# Single substitutions in a nanobody designed against gamma-soluble NSF attachment protein

Target, gamma-soluble NSF attachment protein from Mesangiospermae (possibly a single domain): MPDHQIAAMEPDPIAVGASSSPARASELYRECGRPQPASDALAKGASALEEKSPEEAIKMYDEACSVLEEDGKEQMAFDLYHAAAALYIKMVKYSDAGALFLRLGSAADKCNAINSQCKAYLSAIIIYLYTHDF

Starting binder, a 121-residue nanobody (VHH): QVQLVESGGGLVQAGGSLRLSCAASGFTDSIRSMRWYRQAPGKEREWVAAIRLDGDYTYYADSVKGRFTISRDNAKNTVYLQMNSLKPEDTAVYYCNVLISIFLPGRADYWGQGTQVTVSA

Modelled complex:
Amino acid sequence: MPDHQIAAMEPDPIAVGASSSPARASELYRECGRPQPASDALAKGASALEEKSPEEAIKMYDEACSVLEEDGKEQMAFDLYHAAAALYIKMVKYSDAGALFLRLGSAADKCNAINSQCKAYLSAIIIYLYTHDF
Amino acid sequence: QVQLVESGGGLVQAGGSLRLSCAASGFTDSIRSMRWYRQAPGKEREWVAAIRLDGDYTYYADSVKGRFTISRDNAKNTVYLQMNSLKPEDTAVYYCNVLISIFLPGRADYWGQGTQVTVSA
């Protein structure tokens, strides 16, 4: 195989751009029909924003989730639910975290992911008990 | 006031076509996607098709791929479902759904009242 055909082993230009602009990298990945790298770029960007701009981080996690779900990869988005819920807990927004675990439980039910469903509902219950919302 | 209005349902013979419309109005939040679901009598509601607002990304359930096409009007928040090669098993109430967000506070999505599609053998 000629070396110029192996040039595809050079860094992915979209991946190089992701280090500086996660939202732009995600747009480019979607235009190329690559939803998983698009979601990964958004999730990495969201993680970097958690301390400075937690509300913007939640929005970016939300977009990362929707990119996976619209491609039918709902189960791959479960980690994003957990990351967003954990961020809500850090923000002392327990009600929002609890609601998100309930939504995760529903999503896991649709995927027949019984263990994930049970863990999500347990997490929601623990939050309600911690906040005295019986 | 948020409204979703479906139209275009009706009775058609197998092999025929129908075009459904869903007009969205009164939304103050950015709409992420518009989606079609259907529910046959005695069955759970099932997803059929979705379109992102950028118009370049469309998604279909396996049962309708190649037969149904989702599209939208650039000038309006109106989404269409072109249903070709209809089968009796496509008989259902078809619902429009608007997704706002999954992780943000507030209401995640909105549902229309539905439009009946009946496909006779």
């Amino acid at each position: 195989m000629p070396d110029h055909q192996i040039a595809a082993m050079e860094p992915d230009p979209i991946a190089v751009g992701a280090s500086s602009s996660p939202a732009r990298a995600s747009e480019l990945y979607r235009e190329c029909g690559r939803p998983q790298p698009a979601s990964d770029a958004l999730a990495k960007g969201a993680s970097a924003l958690e301390e400075k701009s937690p509300e913007e981080a939640i929005k970016m996690y939300d977009e990362a989730c929707s990119v996976l779900e619209e491609d039918g990869k709902e189960q791959m988005a479960f980690d994003l639910y957990h990351a967003a819920a954990a961020l809500y807990i850090k923000m002392v927004k327990y009600s929002d975290a609890g609601a998100l675990f309930l939504r995760l439980g529903s999503a896991a039910d649709k995927c027949n992911a019984i263990n994930s469903q049970c863990k999500a509902y347990l997490s929601a219950i623990i939050i309600y008990l911690y906040t005295h919302d019986f | 006031q948020v409204q979703l209005v479906e139209s275009g349902g009706g009775l058609v013979q197998a092999g025929g076509s129908l075009r459904l419309s869903c007009a969205a109005s009164g939304f103050t939040d950015s709409i992420r996607s518009m989606r079609w679901y259907r529910q046959a009598p005695g069955k759970e509601r099932e997803w059929v098709a979705a379109i992102r607002l950028d118009g370049d990304y469309t998604y279909y359930a396996d049962s309708v791929k190649g037969r149904f096409t989702i599209s939208r009007d650039n000038a309006k928040n109106t989404v269409y479902l072109q249903m070709n090669s209809l089968k009796p098993e496509d008989t259902a109430v078809y619902y429009c759904n608007v997704l706002i967000s999954i992780f943000l506070p507030g209401r995640a999505d909105y549902w229309g009242q539905g439009t009946q599609v009946t496909v006779s053998a």

The site is largely helical and carries an acidic stretch, target D62, E63, E69, E70 and D71, along with basic R30 and R103. In the starting model, binder R32 (CDR1) and R52 (CDR2) form salt bridges with this stretch, while CDR3 lies against a more hydrophobic patch around target Y81, A84 and L100. Numbering is sequential along each chain and follows no antibody scheme.

All structures and binding outcomes here are computational predictions, and none has been measured. Each design makes one change to the incumbent, the best design up to that point.

## I100F

Binder I100, in CDR3, has no persistent contact with the target. Applied to the starting binder, I100F is predicted to benefit binding, and this design becomes the incumbent.

The F100 backbone hydrogen-bonds to target R103, and the pose shifts. Binder S33 now packs against target E70, and binder R35 reaches target E74 and the E69 backbone. The R32 salt bridge to target E63 is among the contacts lost. Because the new bond at position 100 involves the backbone, the ring probably helps indirectly, by reseating the loop.

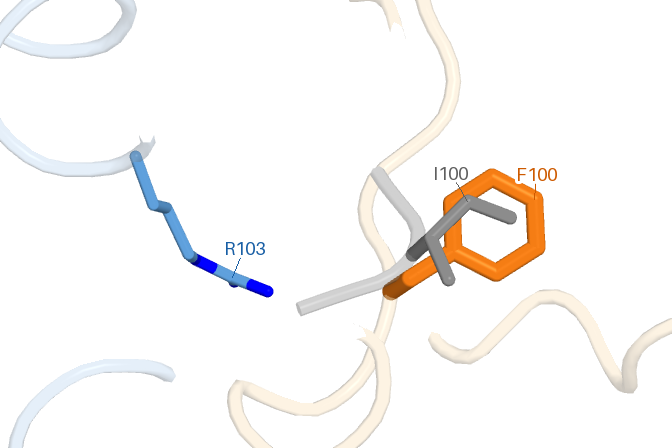
I100F beside target R103, with the old side chain in gray, the new one in orange and target residues in blue. Throughout, dashed lines are the polar contacts of just the one model drawn; a bond that most other predictions lack is treated as absent in the text.

## D109S

Binder D109, in CDR3, forms a hydrogen bond with target S106 and a salt bridge with target K110. D109S greatly weakens predicted affinity.

The model no longer places the binder with confidence. Serine is shorter and uncharged, so the loss of the lysine's charge partner is a likely cause.

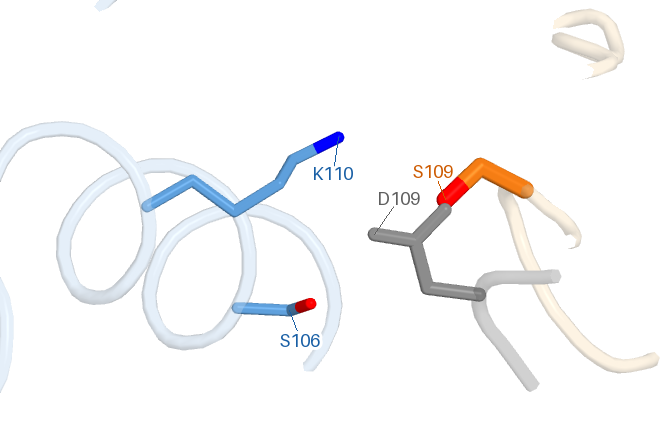
D109S with target S106 and K110.

## D29S

Binder D29 lies in CDR1 and does not consistently touch the target. Following D29S, predicted binding is sharply reduced.

S29 also stays off the target. Elsewhere, binder R35 trades its hydrogen bond to the target E69 backbone for a salt bridge with that residue, and binder Y59 loses its hydrogen bond to E70. These mixed shifts do not explain so large a drop, though the aspartate may support the shape of CDR1.

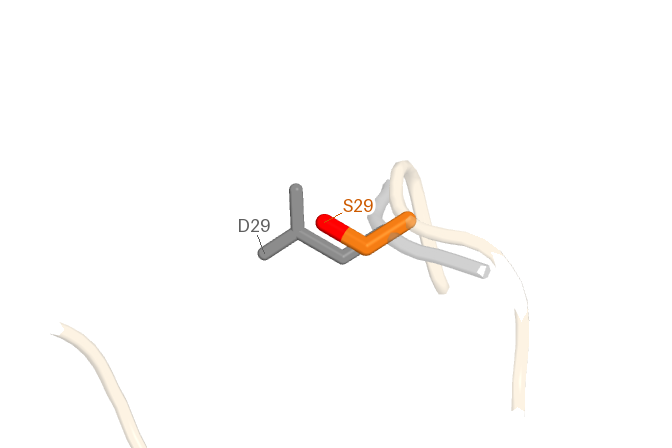
D29S, with no target residue near enough to draw.

## S33G

Binder S33, in CDR1, packs against target E70 and hydrogen-bonds to it. The expected result of S33G is much poorer binding.

No reliable pose emerges. Glycine removes a hydroxyl well suited to a carboxylate and makes the backbone more flexible, and either effect could contribute.

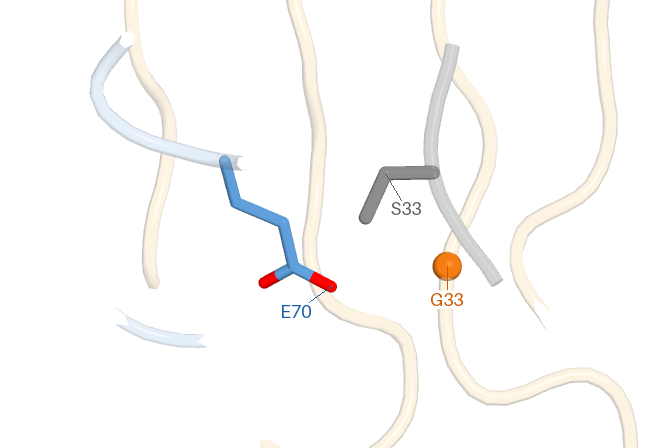
S33G next to target E70.

## P105A

Binder P105, in CDR3, only grazes target A99. Swapped into the incumbent, P105A severely impairs modelled binding.

A105 grazes the same residue, and binder R32 and Y57 even gain contacts with target E63 and E31, respectively. The contacts therefore do not account for the result. Proline restricts the backbone and may hold CDR3 in a useful conformation.

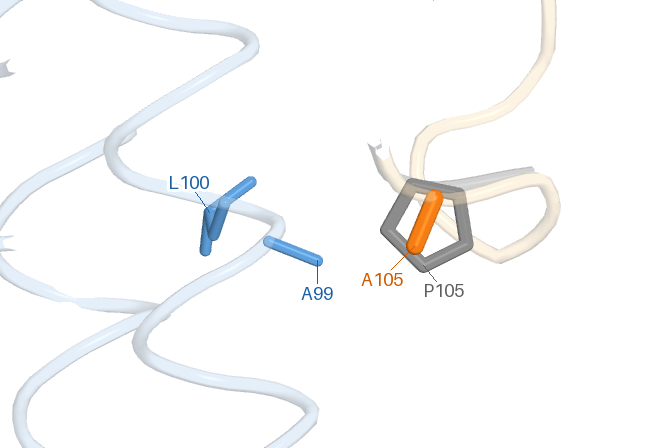
P105A near target A99 and L100.

## Y57E

Binder Y57, in CDR2, rests against target R30. In this binder, Y57E is predicted to be highly detrimental.

The complex has no well-defined pose. Glutamate could in principle pair with the arginine, but target E27 and E31 lie nearby. The change probably gives up aromatic packing while bringing like charges together.

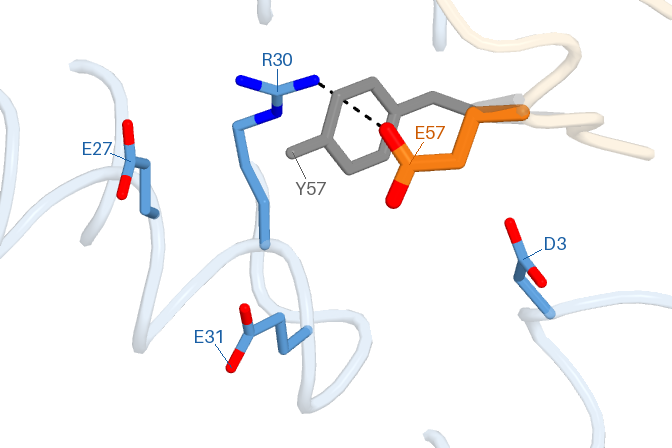
Y57E with target D3, E27, R30 and E31.

## S33E

This change returns to binder S33, the hydrogen-bond partner of target E70. S33E weakens computed affinity by a wide margin.

The binder cannot be confidently positioned. A longer, negative side chain would crowd and repel target E69 and E70. Together with S33G, this suggests a need for a small hydrogen-bond donor here.

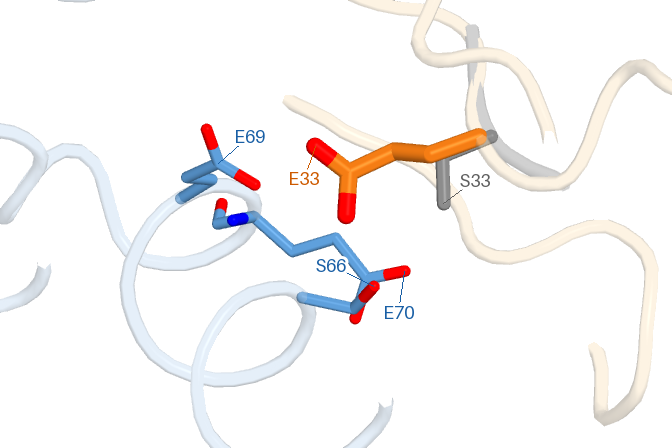
S33E overlaid on the incumbent's pose, with target S66, E69 and E70.

## A50D

Binder A50, in CDR2, also packs against target E70. After A50D, predicted binding falls steeply.

The model offers no dependable arrangement of the two chains. Replacing a methyl group with a carboxylate beside a glutamate probably incurs both repulsion and the cost of burying a charge.

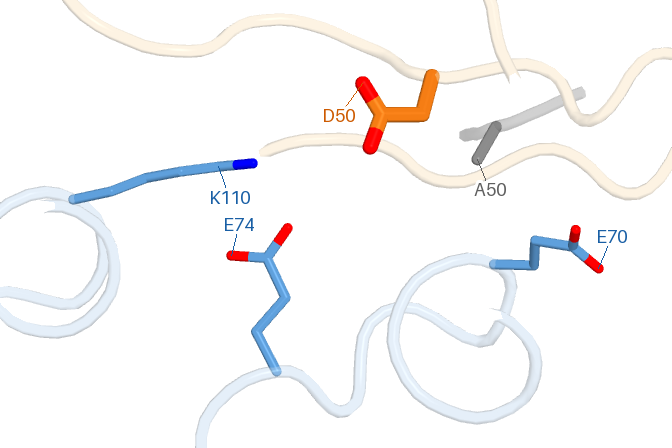
A50D with target E70, E74 and K110.

## F103I

In the incumbent, binder F103 of CDR3 lies against target I58 and K59. The predicted outcome of F103I is far poorer binding.

The pose becomes uncertain even though the side chain remains hydrophobic. Isoleucine branches at the beta carbon, next to the backbone, and may not fit the local conformation of the loop.

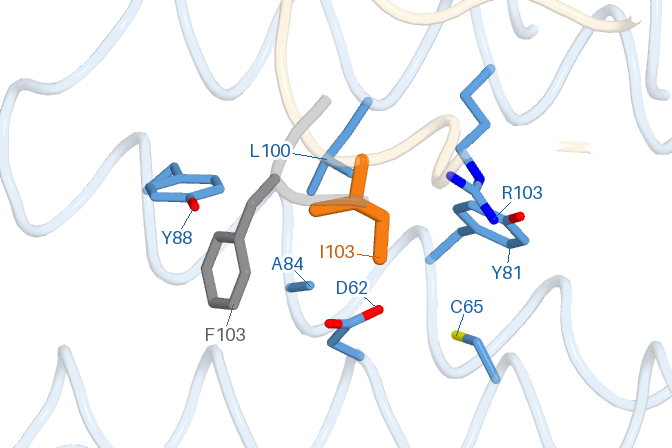
F103I overlaid on the incumbent's pose, with target D62, C65, Y81, A84, Y88, L100 and R103.

## P105V

Binder P105, with its marginal contact to target A99, is here replaced by valine. Introduced into the incumbent, P105V impairs predicted binding.

V105 packs properly against A99, while binder Y59 loses contact with target P35. The added packing may be why valine costs less than alanine, but neither supplies proline's backbone restraint.

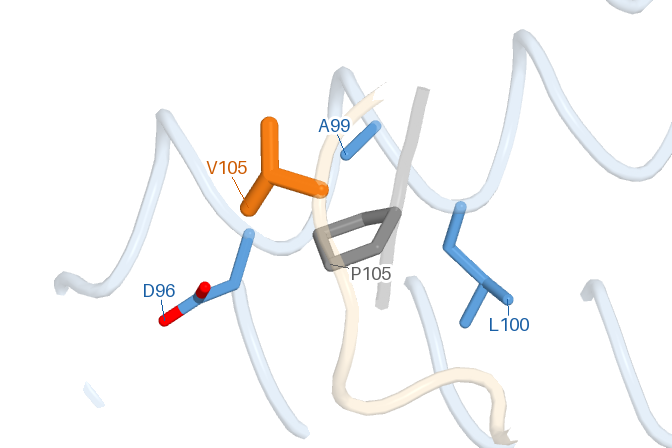
P105V near target D96, A99 and L100.

## Y57D

This change puts aspartate in place of binder Y57, which packs on target R30. Y57D is predicted to be strongly detrimental to binding.

As with glutamate, no trustworthy pose is found. Acids of both lengths fare badly, consistent with a need for the ring, repulsion from target E27 and E31, or both.

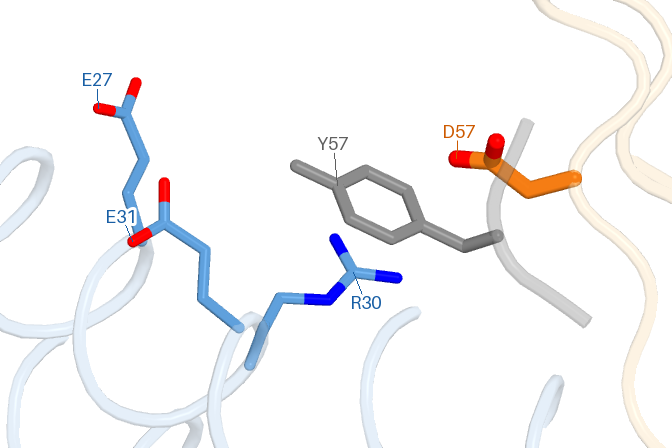
Y57D with target E27, R30 and E31.

## Y59L

Binder Y59, in CDR2, packs against target P35, E70 and D71 and hydrogen-bonds to E70. Y59L markedly weakens predicted affinity.

The binder's placement is no longer reliable. Leucine preserves hydrophobicity but lacks both the flat ring and the hydroxyl, and this design cannot show which matters more.

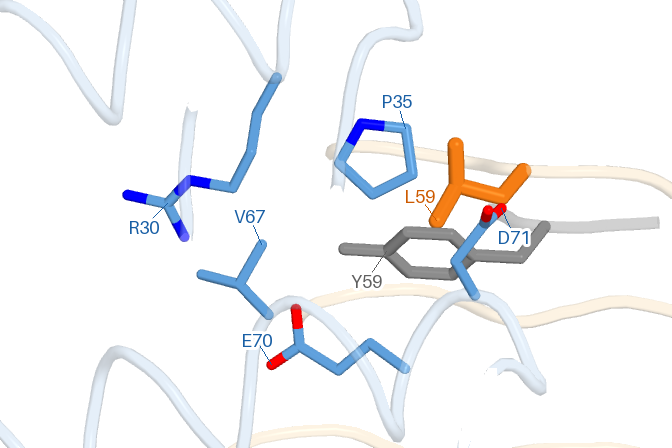
Y59L with target R30, P35, V67, E70 and D71.

## G106L

Binder G106, in CDR3, makes only glancing contact with target A99 and L102. Following G106L, modelled binding is reduced.

The leucine packs against target L102, and binder Y57 gains contact with target E31. However, binder D109 now lies close to the target's own D109. That repulsion, or the loss of glycine's backbone freedom, may outweigh the added packing.

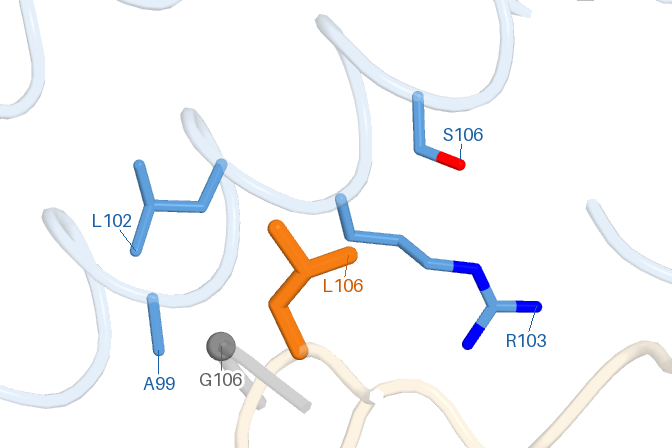
G106L with target A99, L102, R103 and S106.

## F103L

Binder F103, which contacts target I58 and K59, is here replaced by leucine. The predicted result of F103L is improved binding, and the design becomes the incumbent, retaining I100F.

L103 packs against target D62, and neighboring binder I102 gains packing on target Y81. Binder E44 loses its packing on target N112. Leucine and isoleucine are isomers, so their opposite outcomes point to shape: branching farther from the backbone may let this part of CDR3 settle against the target.

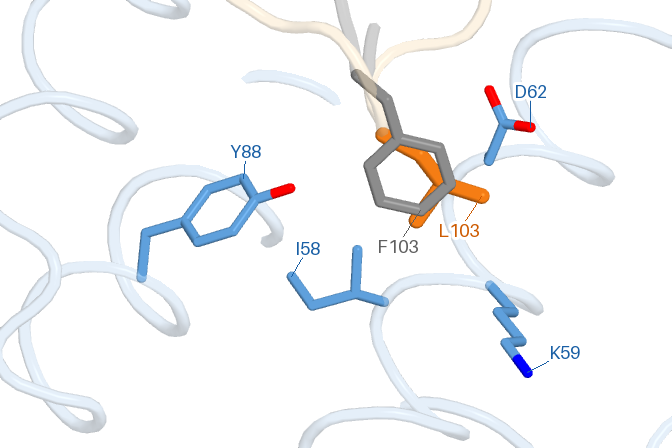
F103L with target I58, K59, D62 and Y88.

## S101G

Binder S101, in CDR3, hydrogen-bonds to target D62 and, through its backbone, to target R103. Placed in the incumbent, S101G severely impairs predicted binding.

G101 scarcely reaches either partner, and the pose shifts. Binder I102 picks up contacts with target S66, E69 and R103, but binder R35 loses its bonds to target E69 and E74. The serine probably fixes the position of CDR3, and with it the placement of the rest of the binder.

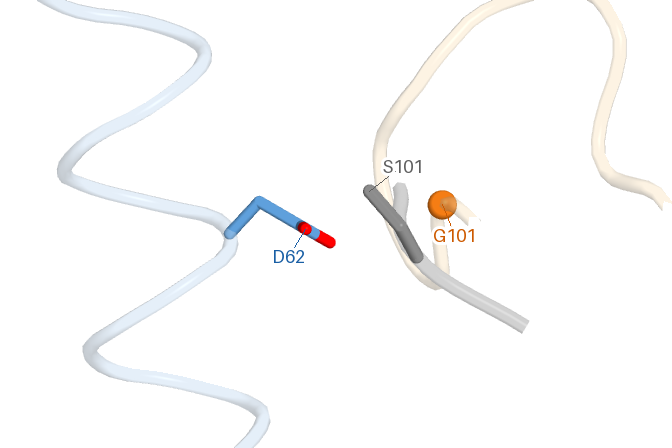
S101G beside target D62.

## R52S

Binder R52, in CDR2, forms a salt bridge with target E63, hydrogen-bonds to S66 and packs against E70 and the like-charged R30. Applied to this binder, R52S is predicted to be detrimental.

S52 only brushes target R30 and E70. Binder S33 and R35 also lose their hydrogen bonds to target E70 and E69, respectively. The arginine's reach into the acidic stretch appears to be worth more than any repulsion from R30.

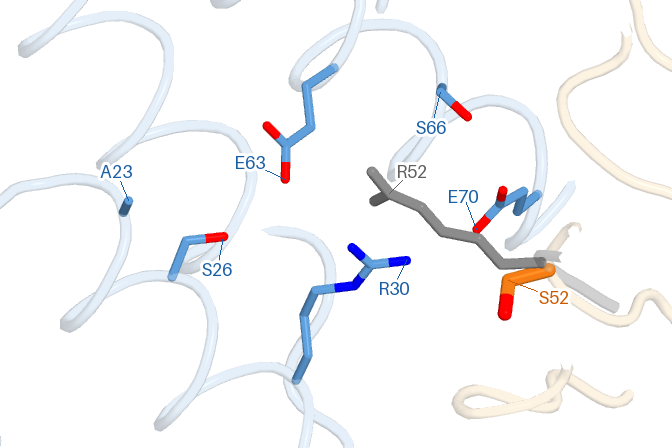
R52S with target A23, S26, R30, E63, S66 and E70.

## D56G

Binder D56, in CDR2, makes no lasting contact with the target. D56G improves predicted affinity and is carried forward in the new incumbent.

G56 makes no steady contact either, and binder Y59 loses a hydrogen bond to target R30, so the contacts do not explain the gain. Glycine may ease the CDR2 turn, or removing a negative charge may suit the acidic site.

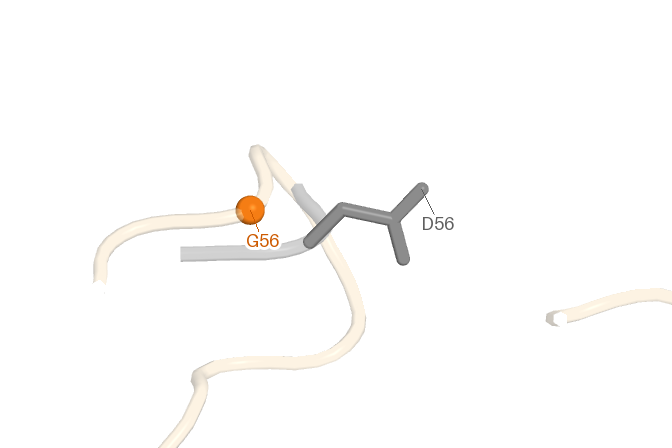
D56G, with no target residue within drawing range.

## L53S

Binder L53, also in CDR2, has no stable contact with the target. Following L53S, predicted binding is reduced.

S53 likewise stays clear of the target, leaving no explanation at the interface. The leucine may help to pack the binder's own loops.

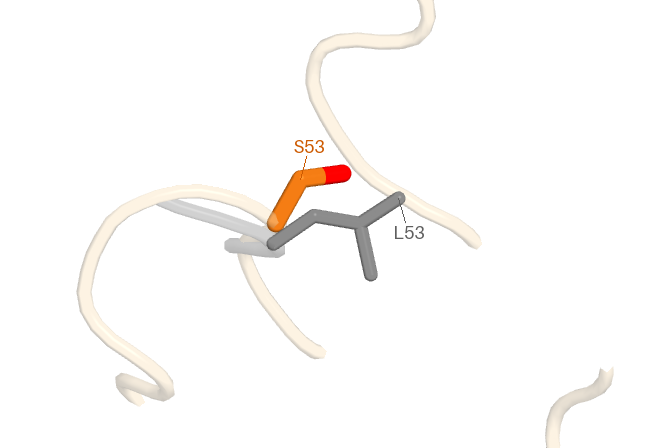
L53S, with no target residue close enough to show.

## Final design

The best design overall is D56G+I100F+F103L. It has a confidently modelled interface and is predicted to bind far better than the starting nanobody.

Final sequence: QVQLVESGGGLVQAGGSLRLSCAASGFTDSIRSMRWYRQAPGKEREWVAAIRLDGGYTYYADSVKGRFTISRDNAKNTVYLQMNSLKPEDTAVYYCNVLFSILLPGRADYWGQGTQVTVSA

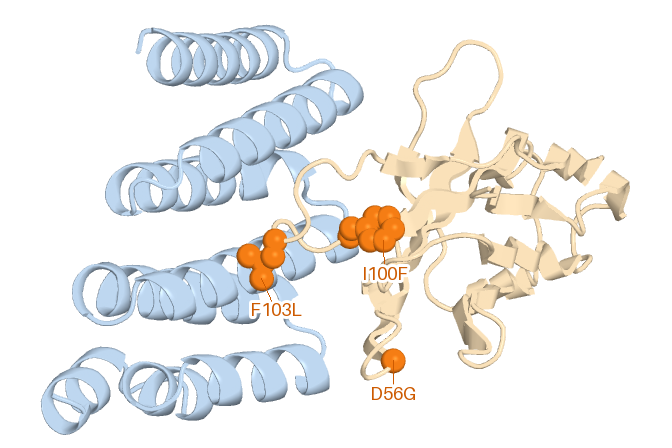
The final complex, with the target in pale blue, the binder in pale orange and side chains that differ from the start as orange spheres.

## What the predictions favor

Against the acidic helix, the predictions favor positive charges and hydrogen-bond donors. Binder R52 bridges target E63 and E70, while R32 and R35, neither of them varied, pair with D62, E63 and E74. Target E70 is a focal point, best met by a small hydroxyl at binder position 33, a small uncharged residue at 50 and tyrosine at 59. Tyrosine is also preferred at 57, against target R30. Acids are disfavored at 33, 50 and 57, whereas binder D109 has a complementary partner in target K110.

In CDR3, the predictions favor phenylalanine at 100, serine at 101 to bond with target D62, and leucine at 103 over phenylalanine or, especially, isoleucine. These surround binder I102, which packs against target C65, Y81 and L100. Binder P105 and G106 are best retained, since extra hydrophobic contact at either position comes with poorer predicted binding.

Positions away from the interface also matter. Glycine is favored over aspartate at binder position 56, but serine in place of D29 or L53 lowers predicted binding, so a lack of target contact does not make a residue safe to replace.